User: What surface of the target does this antibody Fv cover? The target is a DUF305 domain-containing protein from Microbacteriaceae.

Target sequence: MFAQLMIPHHEQAVEMSDDLLAKDGVDQDVVDLATQIKAAQAPEIETMQGWLSDWDATEDGMTGMDHGTGGMMSDDDMMELQDASGADAGALYLTQMIMHHEGAIAMAGAELNDGENADALALAEAIVSSQTGEIAVMNDLLAAR

Starting design: VH: QVQLVQSGAEVKKPGASVKVSCKASGYDFRYFFMSWVRQAPGQGLEWMGVIDPRGDTQYAQKLQGRVTMTTDTSTSTAYMELRSLRSDDTAVYYCARGLSYSPAVWGQGTTVTVSS VL: DIQMTQSPSSLSASVGDRVTITCRASEDVYLQLSWYQQKPGKAPKLLIYAADYLYTGVPSRFSGSGSGTDFTLTISSLQPEDFATYYCQQYFNGPTFGQGTKLEIK

Backbone model:
Amino acid sequence: MFAQLMIPHHEQAVEMSDDLLAKDGVDQDVVDLATQIKAAQAPEIETMQGWLSDWDATEDGMTGMDHGTGGMMSDDDMMELQDASGADAGALYLTQMIMHHEGAIAMAGAELNDGENADALALAEAIVSSQTGEIAVMNDLLAAR
Amino acid sequence: QVQLVQSGAEVKKPGASVKVSCKASGYDFRYFFMSWVRQAPGQGLEWMGVIDPRGDTQYAQKLQGRVTMTTDTSTSTAYMELRSLRSDDTAVYYCARGLSYSPAVWGQGTTVTVSS
Amino acid sequence: DIQMTQSPSSLSASVGDRVTITCRASEDVYLQLSWYQQKPGKAPKLLIYAADYLYTGVPSRFSGSGSGTDFTLTISSLQPEDFATYYCQQYFNGPTFGQGTKLEIK
């Protein structure tokens, strides 16, 4: 199920953003981007959680989503971000979030191919479009460093 | 300014190996993907593989088992080694810093000629 | 592997012409499509990524469109420096290039 896989994926993006936003010495344009990503993804999590509740579905099958497969960051990757500071944390966040977004685009693409629910298809289209644009911004920020 | 400077031309015999270097400057090498692309004489571009910032690699299926891509962050240098060379490996080999998995900024190319 | 087929293989055009080149993927690559320009003896240059994002420094006469399996590169008013070979590349899964389109002066 698209929502069952995408929710933990989004939750990790919020966790990554929270970790970055808690740090001192990160460039303001990276801080601004992390804020924007968190603000965009949190409502999408709520929307998908509402779908699972309405469908009387569980988040079963989340096992393995945390191992970096399909763009998810591993526990070691998350620890590396947690331990980083300043400009290094900004660059690491951008690199990790680019990989993470590519995974989200792949999942949303699968929903666009195979899904039947109009609300899920609309969200999947939005994710492909918005996260493609965010990757472009992240690449520009990373290249400028 | 971003620059990728590759090692010089190589002439090899079938069965040998070649290792091409790609020295990067003008950016923080630690945080970018490095892709390798080759082009046989008169032919199109062929993606060979990529190494990501974590050191993880993905190779073209036809080259799996013959190619190794590595980096040395202390010298900002990427390496591509192709083993068990054949005459159809004759090509110009490019490194390119990627926008994720898509090559963006390219090196000058390294000509590898495989002949008996 | 995802096969990328470009059309046409070659074309002739005059300065000032509007030129379109198409690229078809054997399976869905969503928006993960780039376009490159290559002149003889030179490394390729990225023009467009993510189907329609113009790479930094590329003239605005270049544009991309499409999604899924069908993509188009457009040059709105051909300039003398635009005569080259053009390649598409998908980077969704196991990146692959199209076979190339040679654009020649008429």
């Amino acid at each position: 199920m698209f929502a069952q896989l995408m929710i933990p994926h989004h939750e990790q993006a919020v966790e990554m953003s929270d970790d970055l936003l808690a740090k001192d010495g990160v460039d303001q344009d990276v801080v601004d981007l992390a804020t924007q990503i968190k603000a965009a993804q949190a409502p999408e999590i709520e929307t998908m959680q509402g779908w699972l509740s309405d469908w009387d579905a569980t988040e079963d099958g989340m096992t393995g989503m945390d191992h970096g497969t399909g763009g998810m960051m591993s526990d070691d990757d998350m620890m590396e971000l947690q331990d980083a500071s300043g400009a290094d944390a900004g660059a690491l966040y951008l690199t990790q979030m680019i990989m993470h977004h590519e995974g989200a685009i792949a999942m949303a693409g699968a929903e666009l191919n195979d899904g039947e629910n109009a609300d899920a298809l609309a969200l999947a289209e939005a994710i492909v479009s918005s996260q493609t644009g965010e990757i472009a911004v992240m690449n520009d920020l990373l290249a400028a460093r | 300014q971003v620059q990728l400077v590759q090692s010089g031309a190589e002439v090899k015999k079938p069965g040998a190996s070649v290792k091409v270097s790609c020295k990067a400057s003008g950016y923080d090498f630690r945080y970018f993907f490095m892709s390798w692309v080759r082009q046989a004489p008169g032919q199109g571009l062929e993606w060979m593989g990529v190494i990501d910032p974590r050191g993880d690699t993905q190779y073209a299926q036809k080259l799996q088992g013959r190619v190794t891509m590595t980096t040395d962050t202390s010298t900002s240098t990427a390496y591509m080694e192709l083993r068990s060379l054949r005459s159809d490996d004759t090509a110009v080999y490019y490194c390119a810093r990627g926008l994720s998995y898509s090559p963006a900024v390219w090196g000058q190319g390294t000509t590898v000629t495989v002949s008996s | 592997d995802i096969q990328m087929t470009q059309s046409p293989s070659s074309l002739s055009a005059s300065v000032g012409d509007r030129v379109t080149i198409t690229c078809r993927a054997s399976e869905d690559v969503y928006l993960q499509l780039s376009w490159y320009q290559q002149k003889p003896g030179k490394a390729p240059k990225l023009l467009i990524y993510a189907a329609d994002y113009l790479y930094t420094g590329v003239p605005s006469r270049f544009s991309g469109s499409g999604s899924g399996t069908d993509f188009t590169l457009t040059i709105s008013s051909l300039q003398p420096e635009d005569f080259a070979t053009y390649y598409c590349q998908q980077y969704f899964n196991g990146p692959t290039f199209g076979q190339g389109t040679k654009l020649e002066i008429k």

Model: The site is mostly helical, with a short loop alongside, and mixes hydrophobic, polar and acidic side chains. All structures and binding effects here are computed rather than measured, so they may be mistaken. Numbering runs sequentially along each chain.

User: The first step pairs heavy-chain R30L with light-chain Y30W. What happens?

Model: The starting design has no reliable placement on the target, so neither old residue has known partners. The calculation disfavors the pair. The variant is also unplaced, and the edits cannot be judged separately.

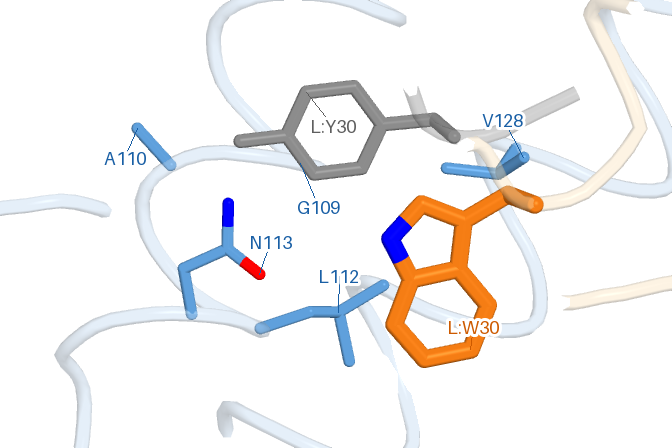
Light-chain Y30W near target Leu112 and Val128, with the old side chain gray, the new one orange and target residues blue. Throughout, dashed lines are the polar contacts of just the one model drawn; the text follows the consensus of the predictions, so the two can differ.

User: What about heavy-chain S100N?

Model: Ser100, in CDR-H3, has no assignable contacts. The predicted effect is neutral. One small polar residue replaces another, docking stays uncertain, and the start remains the current lead.

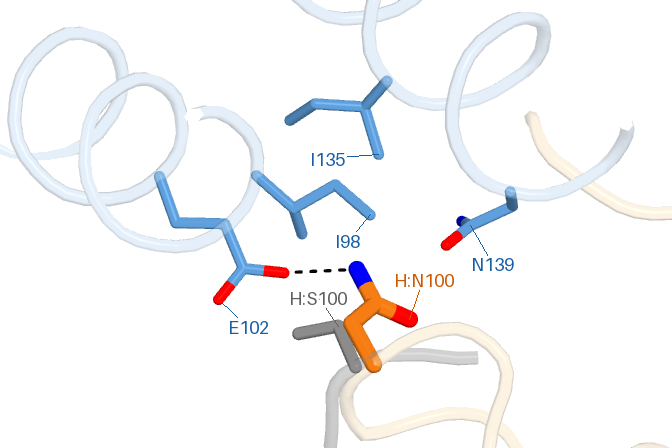
Heavy-chain S100N near target Glu102 and Asn139.

User: And heavy-chain F32Y?

Model: This adds a hydroxyl to a CDR-H1 ring whose partners are unknown. The modelled interface deteriorates, with no dependable structure to show why.

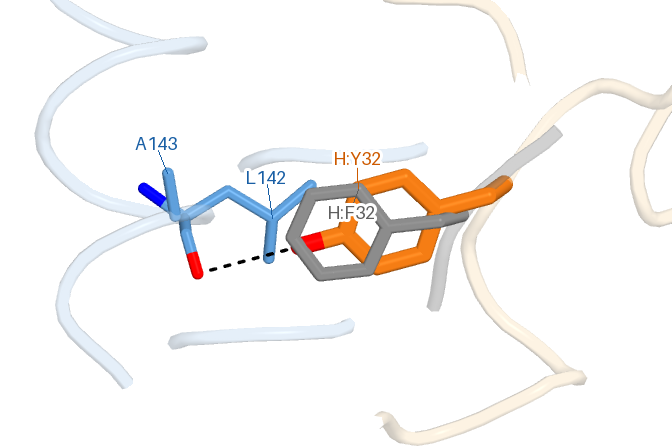
Heavy-chain F32Y near target Leu142 and Ala143.

User: How does heavy-chain Y31M fare?

Model: Tyr31, likewise unplaced, becomes a flexible hydrophobic residue. This is expected to reduce affinity, and the binding mode remains unresolved.

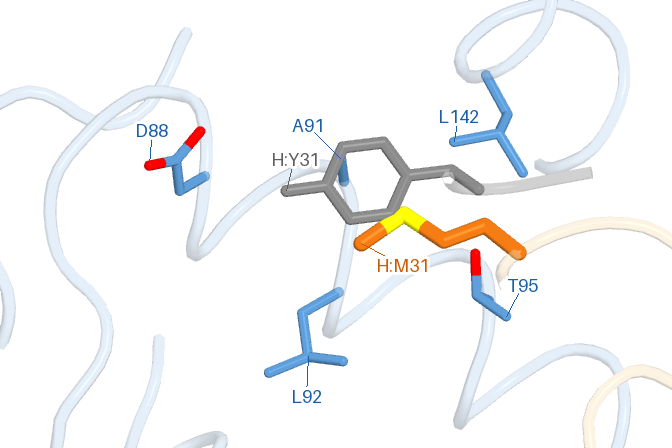
Heavy-chain Y31M near target Asp88, Leu92 and Thr95.

User: What does light-chain A50K do?

Model: It replaces a small CDR-L2 residue, with no established contacts, by a long positive one. The predicted effect is negative, and the lysine has no trustworthy position either.

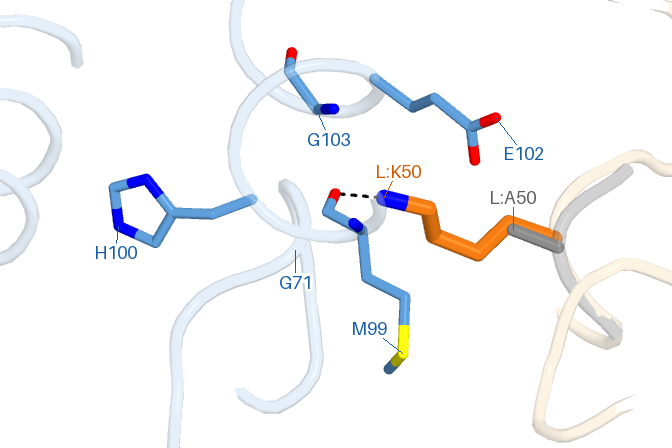
Light-chain A50K near target Met99 and Glu102, with the old binder overlaid on the new pose.

User: And light-chain Q32M?

Model: Gln32, in CDR-L1, has undetermined partners. Trading its amide for a thioether is disfavored by the calculation, and docking is still ambiguous.

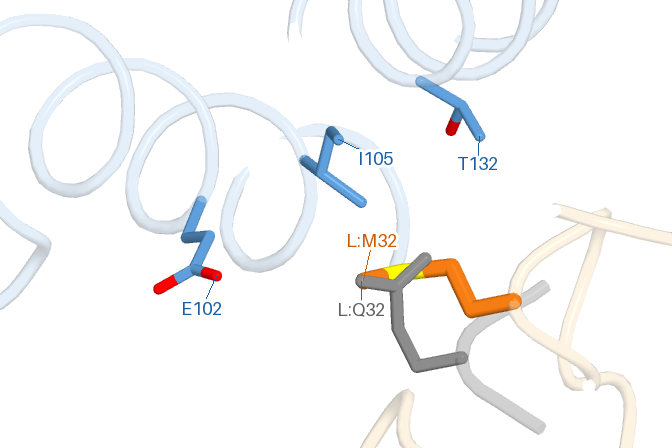
Light-chain Q32M near target Glu102, Ile105 and Thr132.

User: Suppose heavy-chain F32Y comes with light-chain Y91W?

Model: Both edits enlarge aromatic residues whose contacts are unknown. The modelled interface deteriorates and stays unsettled. F32Y is also disfavored alone, so the tryptophan's share is unclear.

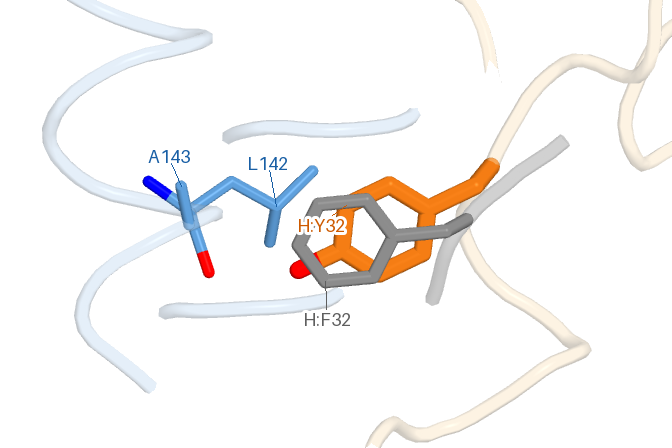
Heavy-chain F32Y, from the paired edits, near target Leu142 and Ala143.

User: What about light-chain Q32L?

Model: The same unplaced glutamine becomes branched and hydrophobic, which is expected to reduce affinity. Together with Q32M, this hints that the position prefers polarity, though no reliable structure supports that inference.

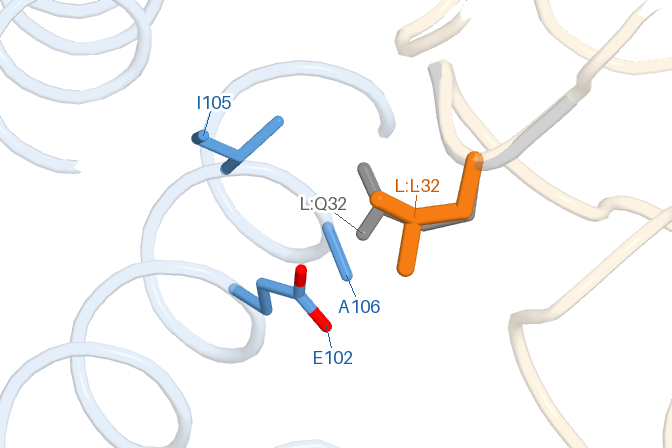
Light-chain Q32L near target Glu102 and Ile105, with the old binder overlaid on the new pose.

User: And light-chain Y30D with Y53K?

Model: Two tyrosines without defined partners become charged. The calculation disfavors the combination, and no contacts can be trusted to explain it. The start is still the current lead.

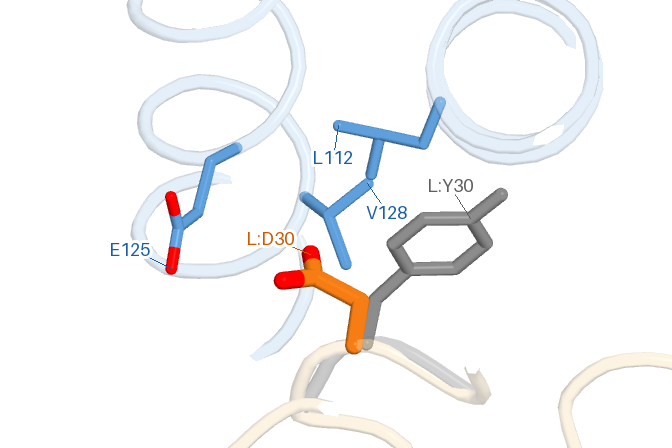
Light-chain Y30D near target Leu112, Glu125 and Val128, with the old binder overlaid on the new pose.

User: What happens with heavy-chain Y31R?

Model: Tyr31 has no established contacts. With arginine there, the modelled interface improves greatly, and this becomes the current lead. The binder now docks convincingly. Arg31 forms salt bridges with target Glu80 and Asp88, rests against Leu92 and Leu142, and makes a backbone hydrogen bond with Thr95. Arginine probably suits this spot because its long stem covers hydrophobic surface while its tip reaches acids. Methionine offers no such charge.

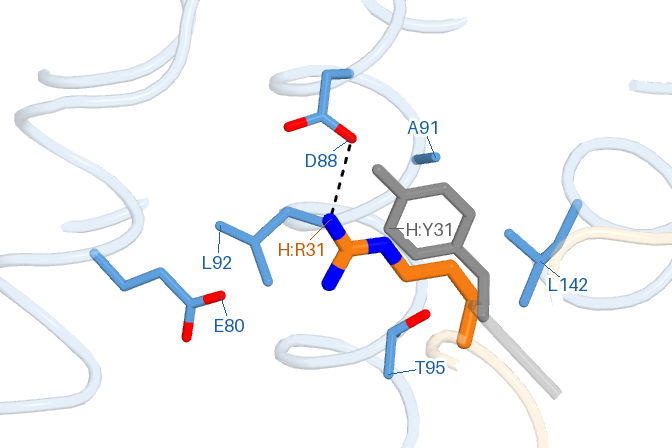
Heavy-chain Y31R near target Glu80, Asp88, Leu92, Thr95 and Leu142.

User: From there, what does heavy-chain L99D do?

Model: Leu99 lies against target Asn139. The predicted effect is strongly negative, and the docking becomes unreliable again. Aspartate removes hydrophobic bulk and brings negative charge toward an acidic target, and either could be responsible.

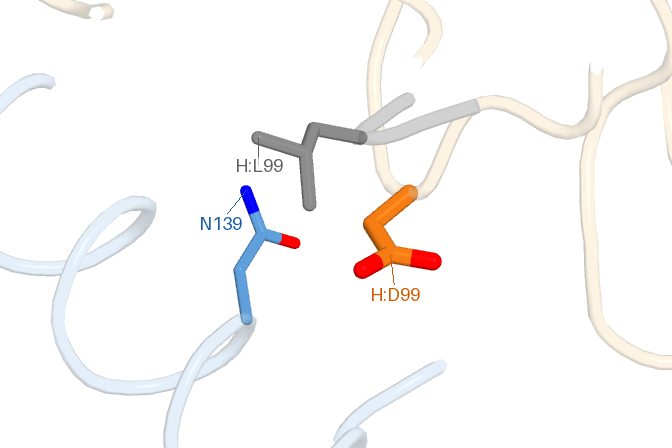
Heavy-chain L99D near target Asn139.

User: And heavy-chain G98S?

Model: Gly98 makes no persistent contact with the target. The edit is favored by the calculation and joins Y31R in the current lead. Serine makes no lasting contact either, but others shift. Light-chain Gln32 now packs against target Thr132, while light-chain Leu31 leaves Thr132 and light-chain Tyr30 leaves Gly109. Heavy-chain Arg31 loses its bridge to Glu80. These changes do not explain the gain, though serine may restrict the flexibility of CDR-H3.

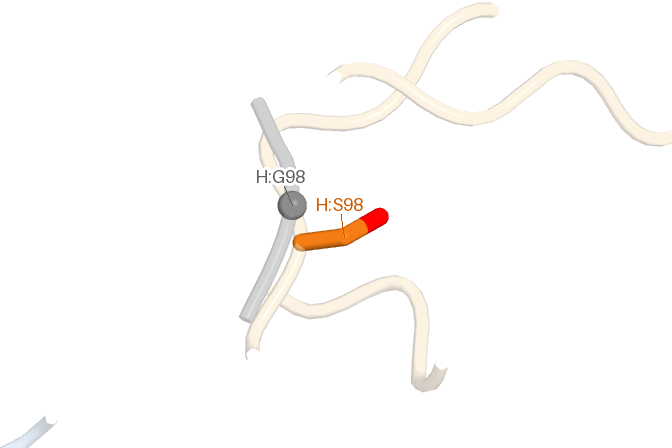
Heavy-chain G98S, with no target residue close enough to draw.

User: What if heavy-chain R31Y restores the tyrosine?

Model: Arg31 currently pairs with target Asp88 and touches Leu92, Leu142 and Thr95. Reverting it is expected to reduce affinity, so arginine stays. Tyrosine keeps the Thr95 backbone bond and lies against Ala91 and Leu92, but gives up the salt bridge and Leu142, which probably accounts for the cost. Light-chain contacts also rearrange. The binder still docks with Ser98 present, so arginine is not essential for placement.

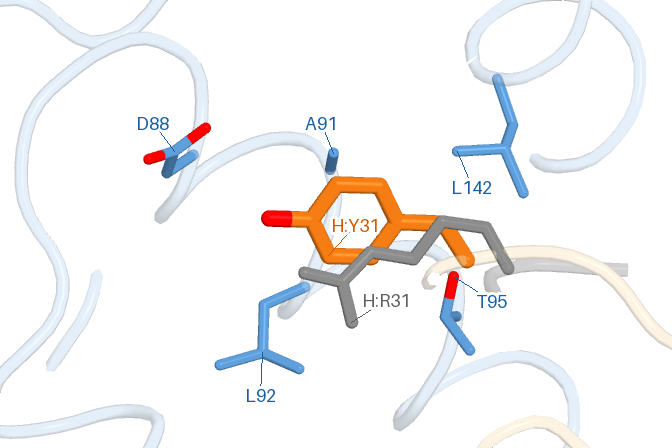
Heavy-chain R31Y near target Asp88, Ala91, Leu92, Thr95 and Leu142.

User: How about heavy-chain L99M with Y101N?

Model: Leu99 touches target Asn139, and Tyr101 leans on Glu102. The modelled interface deteriorates. Methionine preserves the Asn139 contact, but the shorter asparagine has no steady partner, and heavy-chain Pro53 loses target Met99. Losing the ring is a plausible cause, though neither edit is tested alone.

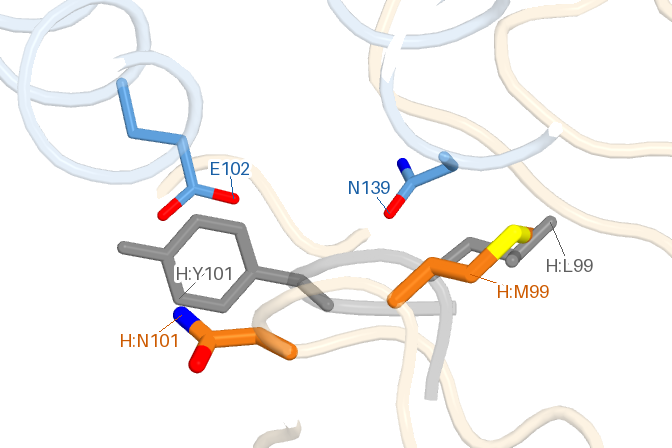
Heavy-chain L99M and Y101N near target Glu102 and Asn139.

User: What does heavy-chain R54G do?

Model: Arg54, in CDR-H2, forms a salt bridge with target Asp77 and packs against Met99. The calculation heavily disfavors glycine, and the binder no longer has a dependable placement. This arginine appears to be another anchor combining charge with packing, although a looser loop could also contribute.

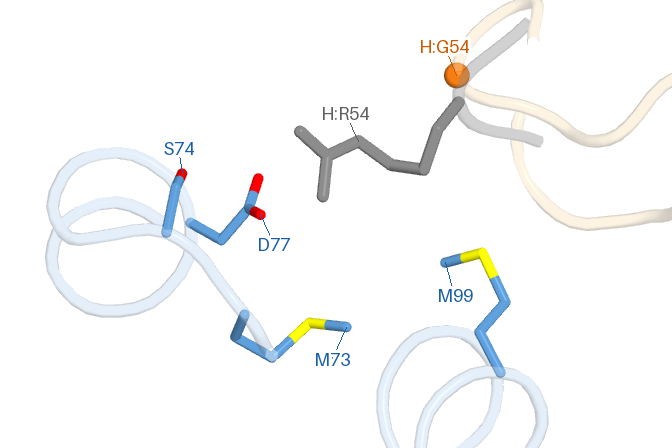
Heavy-chain R54G near target Asp77 and Met99, with the variant overlaid on the earlier design's pose.

User: And light-chain Q32R together with A50P?

Model: Gln32 hydrogen-bonds to and packs against target Thr132, which Ala50 only grazes. The pair is expected to enhance affinity substantially, and both edits enter the current lead. Arg32 keeps the Thr132 interactions, adds a salt bridge to Glu102 and lies along Ile105. Pro50 sits against Thr132. Elsewhere on the light chain, Phe92 gains target Val128, while Leu31 loses Ser129 and Tyr53 loses Ala136. Arginine's polar tip may supply what methionine and leucine lack, and proline may add a snug, rigid contact, but the credit cannot be divided.

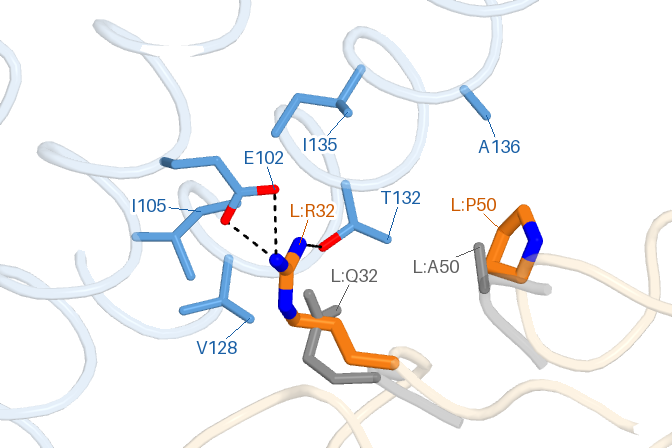
Light-chain Q32R and A50P near target Glu102, Ile105 and Thr132.

User: What about heavy-chain S100G?

Model: Ser100 now hydrogen-bonds to target Glu102 and packs against it. The predicted effect is negative, so serine stays. Glycine only brushes Glu102 and Asn139, suggesting that the hydrogen bond matters. Asparagine, neutral in the unplaced starting design, can also donate one.

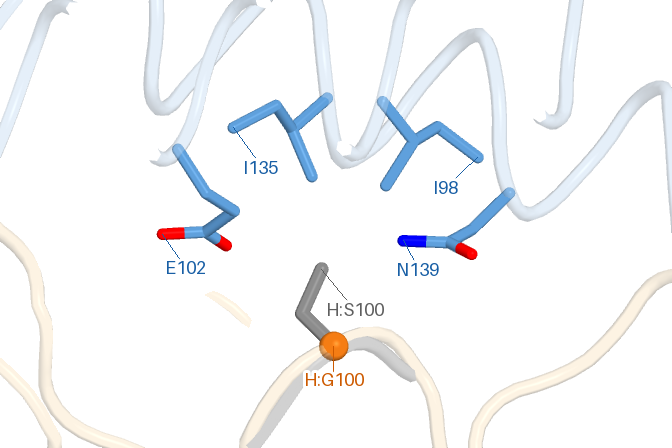
Heavy-chain S100G near target Glu102 and Asn139.

User: Which design comes out best overall?

Model: The one carrying heavy-chain Y31R and G98S with light-chain Q32R and A50P. The calculation favors it far above the start and models its interface with confidence.

Final design: VH: QVQLVQSGAEVKKPGASVKVSCKASGYDFRRFFMSWVRQAPGQGLEWMGVIDPRGDTQYAQKLQGRVTMTTDTSTSTAYMELRSLRSDDTAVYYCARSLSYSPAVWGQGTTVTVSS VL: DIQMTQSPSSLSASVGDRVTITCRASEDVYLRLSWYQQKPGKAPKLLIYPADYLYTGVPSRFSGSGSGTDFTLTISSLQPEDFATYYCQQYFNGPTFGQGTKLEIK

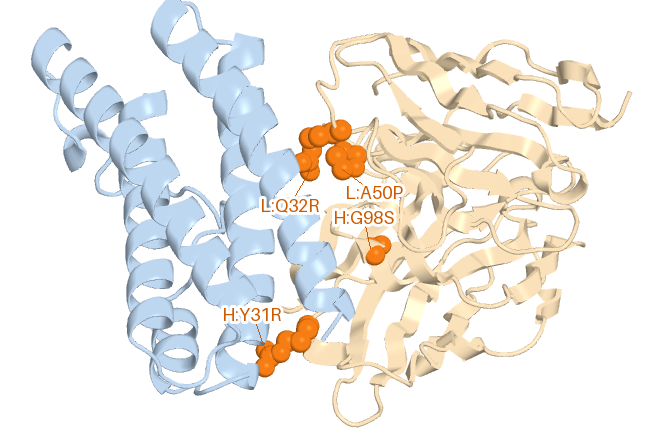
The whole final complex, with the target pale blue, the binder pale orange and side chains that differ from the start as orange spheres.

User: So what does this target want from a binder?

Model: The predictions favor arginines that reach an acid while lying across hydrophobic surface. Heavy-chain Arg31 does this with target Asp88, Leu92 and Leu142, heavy-chain Arg54 with Asp77 and Met99, and light-chain Arg32 with Glu102 and Ile105. Heavy-chain Arg30 also pairs with Asp88.

In CDR-H3, they favor serine over glycine at 98, leucine at 99 against target Asn139, and a hydrogen-bond donor at 100 facing Glu102. Tyrosine at 101 and light-chain proline at 50 belong to the favored design, but neither is tested alone. Rings supply further packing: heavy-chain Phe32 on target Leu142, heavy-chain Phe33 on Ile98 and Met99, and light-chain Tyr30 and Phe92 on Val128.

The predictions argue most strongly against aspartate at heavy-chain 99 and glycine at heavy-chain 54. They also disfavor glycine at heavy-chain 100, tyrosine or methionine at heavy-chain 31 and, on the weaker evidence of unplaced designs, purely hydrophobic residues at light-chain 32.